# A nanobody against the helix and sheet of YbeY

A tyrosine on a helix, beside β-strands bearing further aromatic rings, marked this site on the endoribonuclease YbeY from Betaproteobacteria. The binder was a nanobody, numbered here sequentially along its chain.

Target: MSSTDTLLQPTRPTLALTVQRALRASEREGVPRAPDLRRWARAALRDRSVEAAVRIVGEDEGRVLNRDYRKRDYATNVLTFVYDDAPVPGMPLFGDIVLCAPVVVREAREQGKPLDAHFAHLMVHAMLHLQGFDHETASEAEEMETLETAILATLGYGNPYT

Starting nanobody: QVKLQESGGGLVQPGGSLRLSCASSVPISPIFLMGWYRQAPGKQRELVAGISMFGYIRYADSVKGRFTISRDDAKNTVFLQMNSLTTEDTAVYYCNARNYADGETERYWGQGTQVTVSS

A model of the two together, with the target as the first chain:
Amino acid sequence: MSSTDTLLQPTRPTLALTVQRALRASEREGVPRAPDLRRWARAALRDRSVEAAVRIVGEDEGRVLNRDYRKRDYATNVLTFVYDDAPVPGMPLFGDIVLCAPVVVREAREQGKPLDAHFAHLMVHAMLHLQGFDHETASEAEEMETLETAILATLGYGNPYT
Amino acid sequence: QVKLQESGGGLVQPGGSLRLSCASSVPISPIFLMGWYRQAPGKQRELVAGISMFGYIRYADSVKGRFTISRDDAKNTVFLQMNSLTTEDTAVYYCNARNYADGETERYWGQGTQVTVSS
């Protein structure tokens, strides 16, 4: 067991996640807090350590951010900002995640999904984006969605694409 | 177009300090990420420190506790205070700004400033 079992590395990737909930009181119901966000983000870690901030915002800030950075004048559910395009082995990946709580709440209601499951899905999705996964082609989208579904299953959530 | 100009590099002895400045041709308050990268000979360019428009700050592990990034939006300038320098910090240091346009990430680089730590 010794030589082949030593391929099971004792060092595992780490997560450092800063959480900011930039919400009015009326926007906070059902919105996840740091322990849940960290649990979901950690489940999405692959082979690299990640340092990230997640900012949960209201509709006005979400609209401004999407307009200013994506040139689309509406709030979207999640934005990701990746700091490092060509990571050096052994260095953490750095990025920011913005979740627009009112949009996520509306989507969960419209899709008939539990709110916590929808937040978990978007957090896993954003974490995979930070780590270089993409969904611009049909092949990339299928690969990413399959991985998201597997990760969410380990967290006890159903398939978000059914 | 964003133009970035670094200053403050030079030769310093181990244990010494330097302060790098990066002046921007446009306001920095709406730029979503400003940062410092470095590239030593024969190595890949690596992130040293970043500061987002939200004020979130990141450091590479190798510089935590020794380097401090800060921004002065009124002067359109980002700073890197470098203390307790070692020969491993010798590199060209680049200022970087990162923004989006039409779904594409735009990156702007300064010309770089040499930092040499030598006894």

All structures and binding effects were computed, not measured. Each variant was built on and compared with the template, the best design so far.

At the outset, the binder's CDR1 met target Tyr69, Phe81 and Tyr83, CDR2 lay across the sheet, and CDR3 arginines paired with target Asp85.

## CDR2 and the sheet

In predicted binding, Phe54Leu/Arg58Pro/Arg98His left the binder on par with the template, and was not kept. Leu54 traded target Leu65 and Val98 for Ala53, Asp96 and a backbone hydrogen bond to Gln20. Pro58 retained target Phe94, while His98 lost the Asp85 salt bridge but bonded to the Val82 and Tyr83 backbone. Gains and losses may have cancelled.

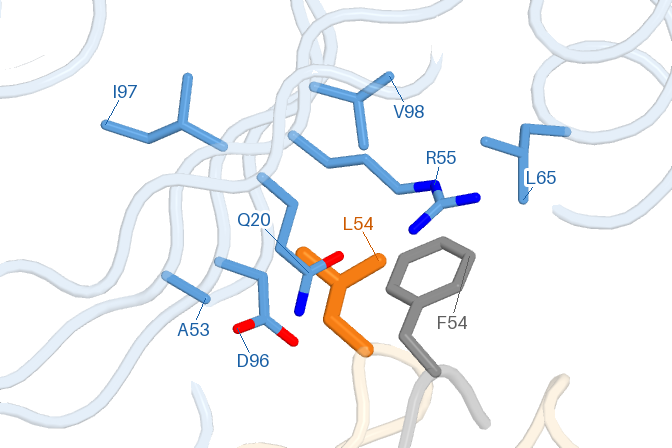
Phe54Leu near target Gln20, Arg55 and Asp96, with the old side chain gray, the new one orange and target residues blue. Throughout, dashed lines are the polar contacts of just the one model drawn; the text follows the consensus of the predictions, so the two can differ.

The Phe54His/Tyr100Lys/Asp102Leu form was predicted to grip less tightly. Phe54 had rested against target Arg55, Leu65 and Val98, which a more polar histidine might suit poorly. The variant could not be placed reliably, however, so contacts offered no explanation.

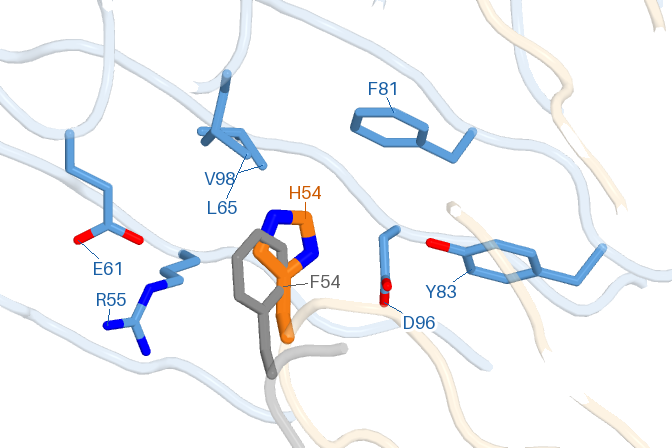
Phe54His near target Arg55, Leu65 and Val98.

Phe32Asn/Met53Leu/Tyr56Leu yielded a binder predicted to grip far more firmly, and it became the template. The pose shifted. Asn32 exchanged target Phe81 for Tyr69 and Tyr83, hydrogen-bonding through backbone to the latter. Leu53 kept target Tyr69, left Leu65 and gained a backbone bond to Asp96, while Leu56 moved from Gln20 and Ala53 to Glu51, Ala52 and Phe94. Shedding two rings may have let the loops settle better, though no edit was isolated.

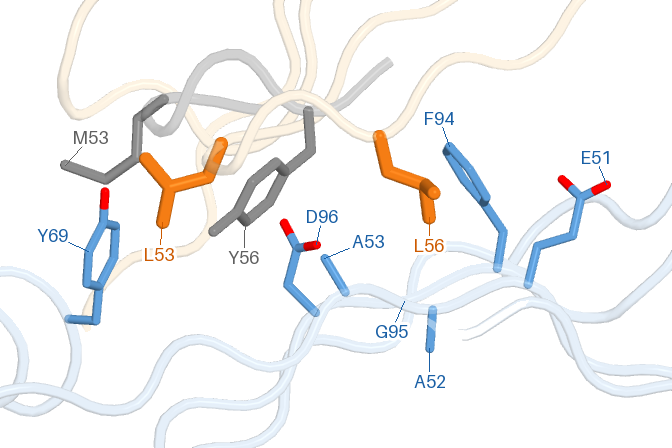
Tyr56Leu and Met53Leu near target Glu51, Tyr69, Phe94 and Asp96.

Ser52Ile/Arg98Lys/Arg107Thr made the binder far inferior in predicted binding. Ile52, lacking a hydroxyl, lost serine's hydrogen bond to target Asp96, along with the Phe94 contact. Neither Lys98 nor Thr107 kept its salt bridge to target Asp85, so both acids were probably left poorly partnered.

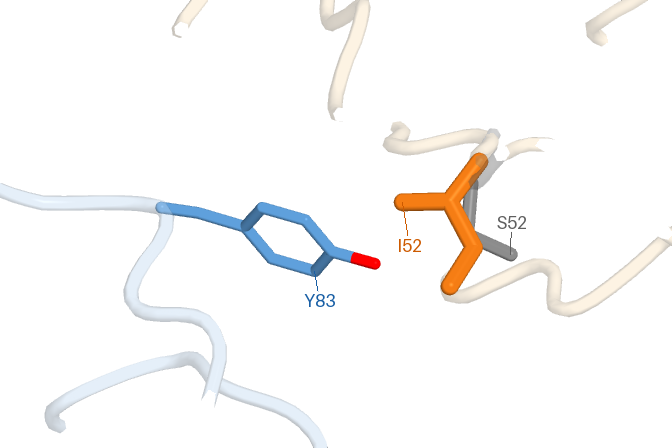
Ser52Ile beside target Tyr83, with the old binder laid onto the new pose.

The Phe54Tyr/Asp102Gly form was expected to hold less tightly. Tyr54 reproduced phenylalanine's contacts, but neighbouring Leu53 lost target Tyr69 and Asp96. Gly102 swapped a backbone bond with target Tyr69 for one with Lys71. The added hydroxyl brought no evident benefit and may have unsettled CDR2.

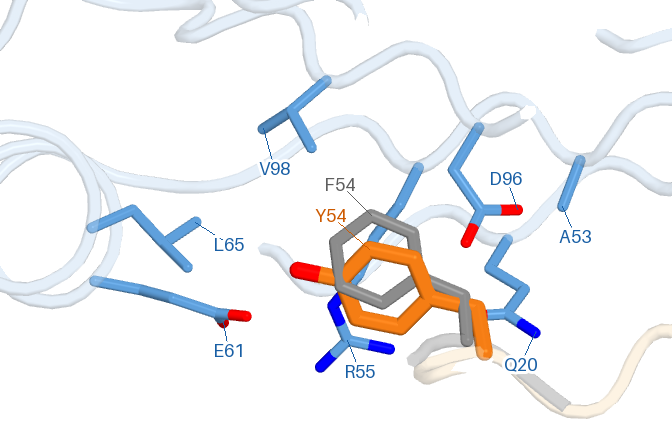
Phe54Tyr near target Gln20, Arg55 and Val98.

## The flanking loops and the helix

Pro30Leu/Leu53Phe/Arg58Thr gave a binder with a weaker predicted grip. Leu30 preserved the backbone bond to target Tyr69, whereas Phe53 reached Phe81 but lost its bond to Asp96. The shorter Thr58 replaced a salt bridge to target Glu51 with a hydrogen bond and no longer reached Met91 or Pro92.

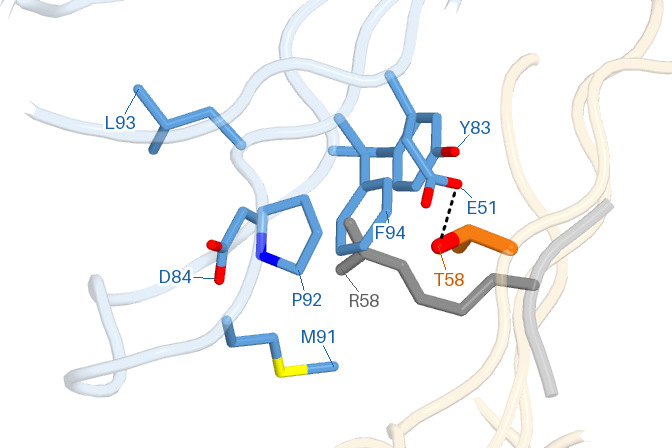
Arg58Thr near target Glu51, Met91, Pro92 and Phe94.

For modelled binding, Arg58Tyr/Arg98Ser/Ala101Glu was inferior to the template. Tyr58 covered target Met91, Pro92 and Phe94 but lacked arginine's polar bonds. Ser98 gave up target Val82, Tyr83 and Asp85, and Glu101 merely grazed the end of the helix. Nonpolar contact apparently did not make up for the lost arginines.

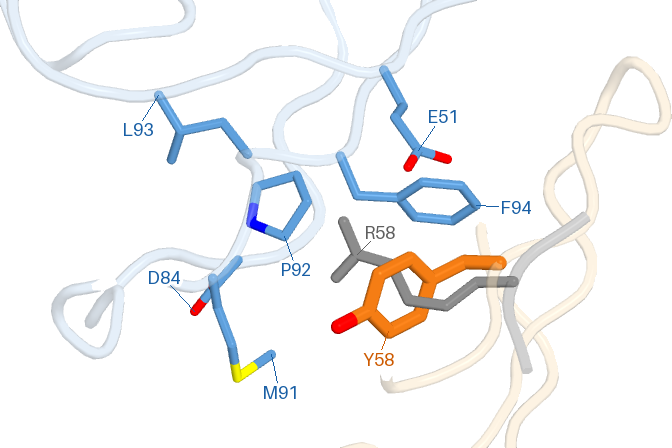
Arg58Tyr near target Glu51, Met91, Pro92 and Phe94.

The Pro30Lys/Ala101Asp form was predicted to grip more tightly and became the template. Lys30 kept the backbone bond to target Tyr69 and added a salt bridge to Asp68. Where Ala101 had only brushed the target, Asp101 paired with Lys71. Matching the charges around the helix end plausibly helped, although the binder's Arg58 switched from target Glu51 to Asp84 as well.

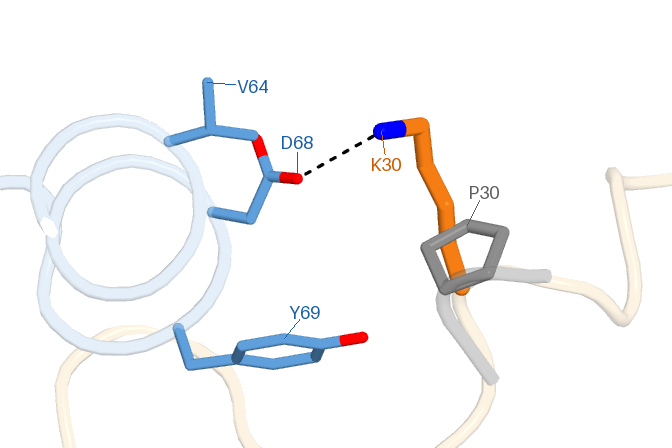
Pro30Lys near target Val64, Asp68 and Tyr69.

## Around the target's aromatic rings

Leu33Gln/Arg58Val/Tyr100Trp produced a binder expected to grip far less firmly. Gln33 lost target Phe94, and Val58 lost Asp84 and Met91. Tyr100 had touched target Tyr69, Phe81 and Tyr83 while hydrogen-bonding to the Val82 backbone. Trp100 only leaned against Phe81 and Val82, suggesting that the bulkier ring fitted poorly.

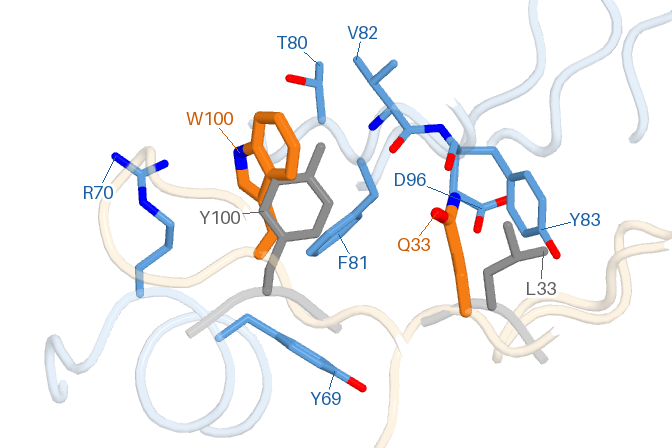
Tyr100Trp and Leu33Gln near target Tyr69, Phe81, Val82 and Tyr83.

Leu33Tyr/Asp102Gly was about equal to the template in predicted binding and was not adopted. Tyr33 covered target Tyr83 and Phe94 as leucine had. Gly102 lost contact with target Lys71 but kept the main-chain bond with Tyr69, which needs no side chain. That tolerance hinted that Phe54Tyr had caused the earlier decline, albeit on a different template.

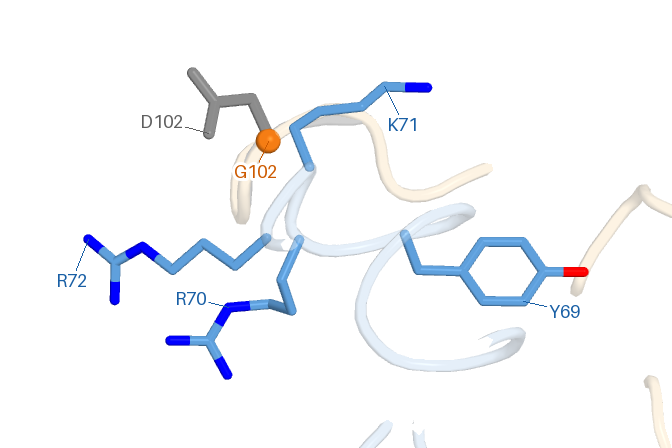
Asp102Gly near target Tyr69, Arg70 and Lys71.

The Ile31Arg/Arg58Asn/Tyr100Trp form had a much looser predicted grip. Arg31, like isoleucine, hardly met target Tyr69, and Asn58 retained only Phe94. Trp100 again lost target Tyr69, Tyr83 and the Val82 bond. Both tryptophan variants also removed Arg58, so the two effects could not be separated.

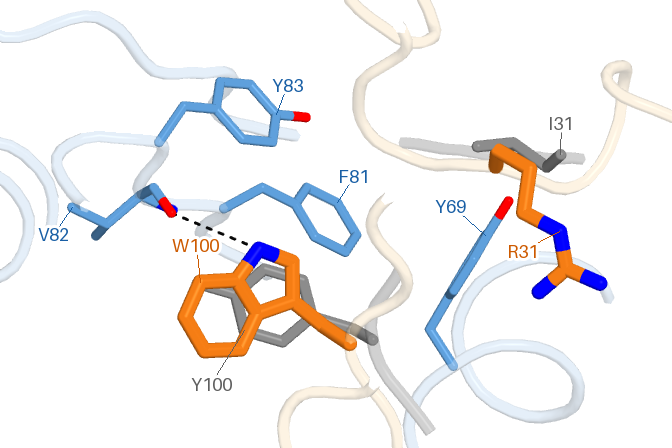
Tyr100Trp and Ile31Arg near target Tyr69, Phe81 and Tyr83.

Lys30Asp/Leu56Tyr yielded a binder computed to hold far less firmly. Asp30 lost target Asp68 and Tyr69, perhaps repelled by the like charge. The restored Tyr56 only skimmed target Ala53, where leucine had nestled against Ala52, Ala53 and Phe94. The binder's backbone bonds to target Asp96 also disappeared.

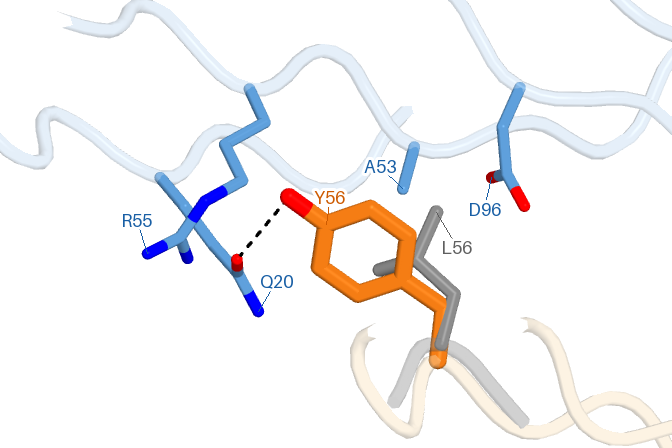
Leu56Tyr near target Gln20, Ala53 and Asp96, with the old binder laid onto the new pose.

## CDR3 and its neighbours

Ser52Tyr/Arg98Tyr/Arg107Asn left predicted binding far below the template's. Tyr52 still met target Tyr83 and Phe94 but did not bond to Asp96, so a hydroxyl apparently had to sit close to the backbone. Tyr98 touched target Asp85 without offering a charge, and Asn107 fell away, again leaving that acid without salt bridges.

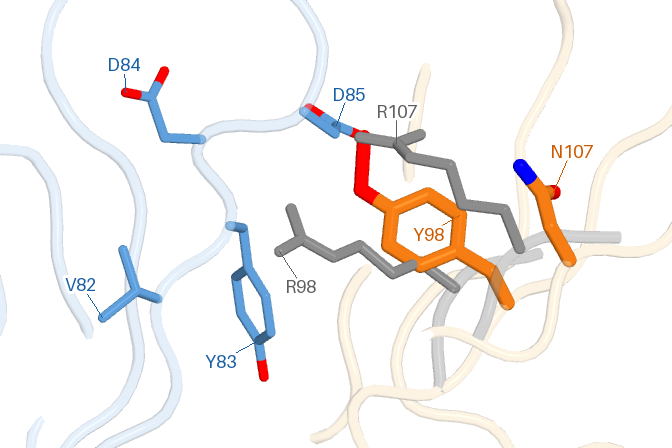
Arg98Tyr and Arg107Asn near target Val82, Tyr83 and Asp85.

The Asn99Asp/Tyr100Leu/Gly103Phe form was predicted to grip far less tightly. Asp99 remained peripheral, like asparagine. Leu100 kept target Phe81 and Tyr83 but lost Tyr69 and the Val82 bond. Phe103 lost glycine's main-chain bond with target Tyr69, possibly because the loop needed glycine's flexibility.

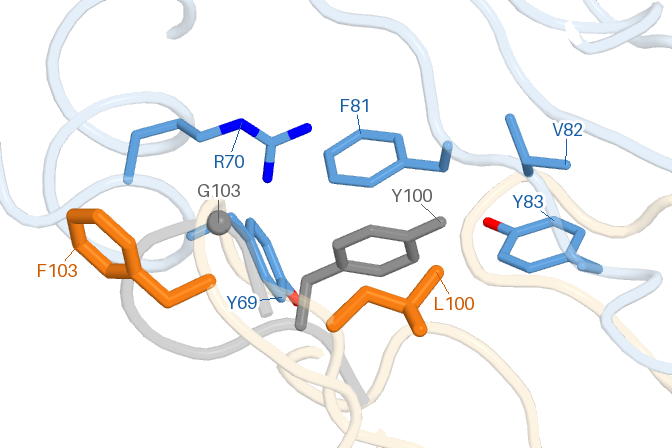
Tyr100Leu and Gly103Phe near target Tyr69, Phe81 and Tyr83.

Asn32Phe/Tyr59Trp/Arg107Pro gave a much weaker modelled grip. Phe32 added target Phe81 but lost the backbone bond to Tyr83. Position 59 made no lasting contact with either side chain, and Pro107 gave up the salt bridge to target Asp85. Extra aromatic contact seemingly could not offset these losses.

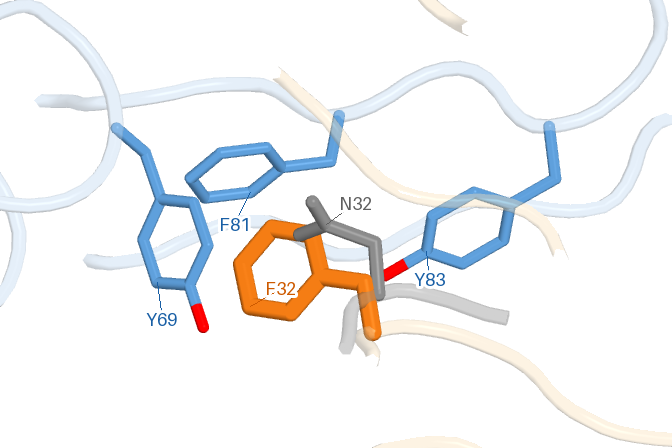
Asn32Phe among target Tyr69, Phe81 and Tyr83.

In predicted binding, Asn32Asp/Tyr100Arg made the binder far inferior. Asp32 kept asparagine's contacts and added target Phe81, although a charge among rings may have been costly. Arg100 abandoned tyrosine's contacts and only brushed target Tyr69 and Arg70, making it the more visible suspect.

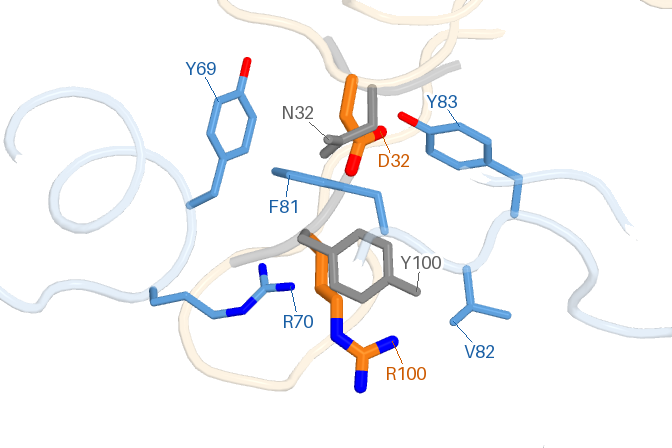
Asn32Asp and Tyr100Arg near target Tyr69, Arg70, Phe81 and Tyr83.

## Between the sheet and the helix

The Leu53Pro/Ile57Glu/Asp101Leu form was expected to grip much less tightly. Pro53, which has no amide hydrogen to donate, lost the backbone bond to target Asp96 and the contact with Tyr69. Glu57 stayed marginal, like isoleucine, and Leu101 lost the salt bridge to target Lys71. The binder's CDR1 also shed its bonds to target Tyr69 and Tyr83.

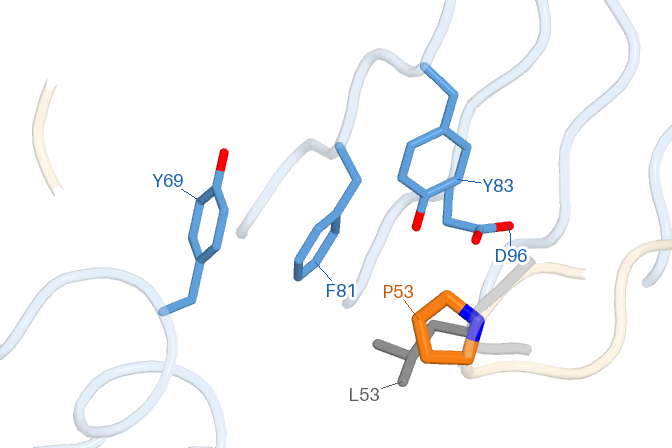
Leu53Pro near target Tyr69, Tyr83 and Asp96.

Ser52Thr/Phe54Leu/Thr105Leu yielded a binder predicted to grip more firmly, and all three edits were kept. Thr52 preserved serine's bond to target Asp96 and its contacts with Tyr83 and Phe94. Leu54 kept phenylalanine's contacts except target Val98, and Leu105 came lightly against Val82 and Tyr83, which threonine had not reached. A snugger fit was possible, but the contacts did not clearly explain the gain.

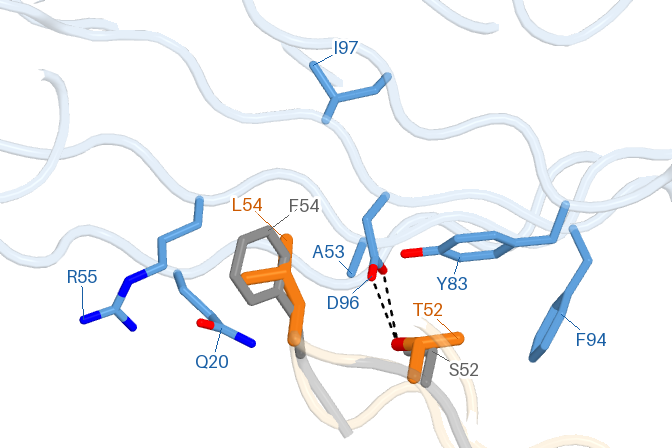
Phe54Leu and Ser52Thr near target Gln20, Tyr83, Phe94 and Asp96.

## The whole interface

That variant was the best overall, with a confidently modelled interface and predicted binding far better than at the start. It carried Pro30Lys/Phe32Asn/Ser52Thr/Met53Leu/Phe54Leu/Tyr56Leu/Ala101Asp/Thr105Leu.

Final nanobody: QVKLQESGGGLVQPGGSLRLSCASSVPISKINLMGWYRQAPGKQRELVAGITLLGLIRYADSVKGRFTISRDDAKNTVFLQMNSLTTEDTAVYYCNARNYDDGELERYWGQGTQVTVSS

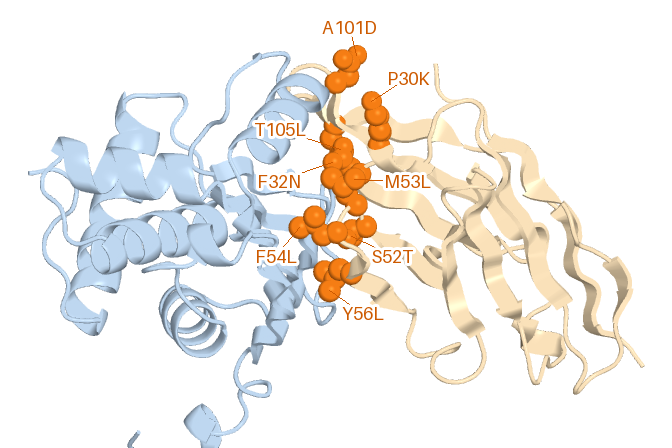
The final complex, with the target pale blue, the binder pale orange and side chains differing from the start as orange spheres.

The predictions favored a compact CDR2 against the sheet: threonine or serine at binder position 52 to bond with target Asp96, and leucines at 53, 54 and 56, with the backbone at 53 and 54 also engaging that acid. Around target Tyr69, Phe81 and Tyr83, they favored the binder's small, neutral Asn32, leucine or tyrosine at 33, and Tyr100. Binder positions 102 and 103 held target Tyr69 through the main chain.

At the rim, the models preferred complementary charges: binder Arg98 and Arg107 for target Asp85, Arg58 for Asp84, and Asp101 for Lys71. Binder Lys30 was also favored, though its bridge to target Asp68 was not evident in the final model.

The changes to avoid, by these predictions, were large or hydroxyl-free residues at binder position 52, proline at 53, tyrosine at 56, an acid at 30, replacing Tyr100 or Gly103, and stripping both arginines from target Asp85. Since edits always came in groups, each preference remains an inference.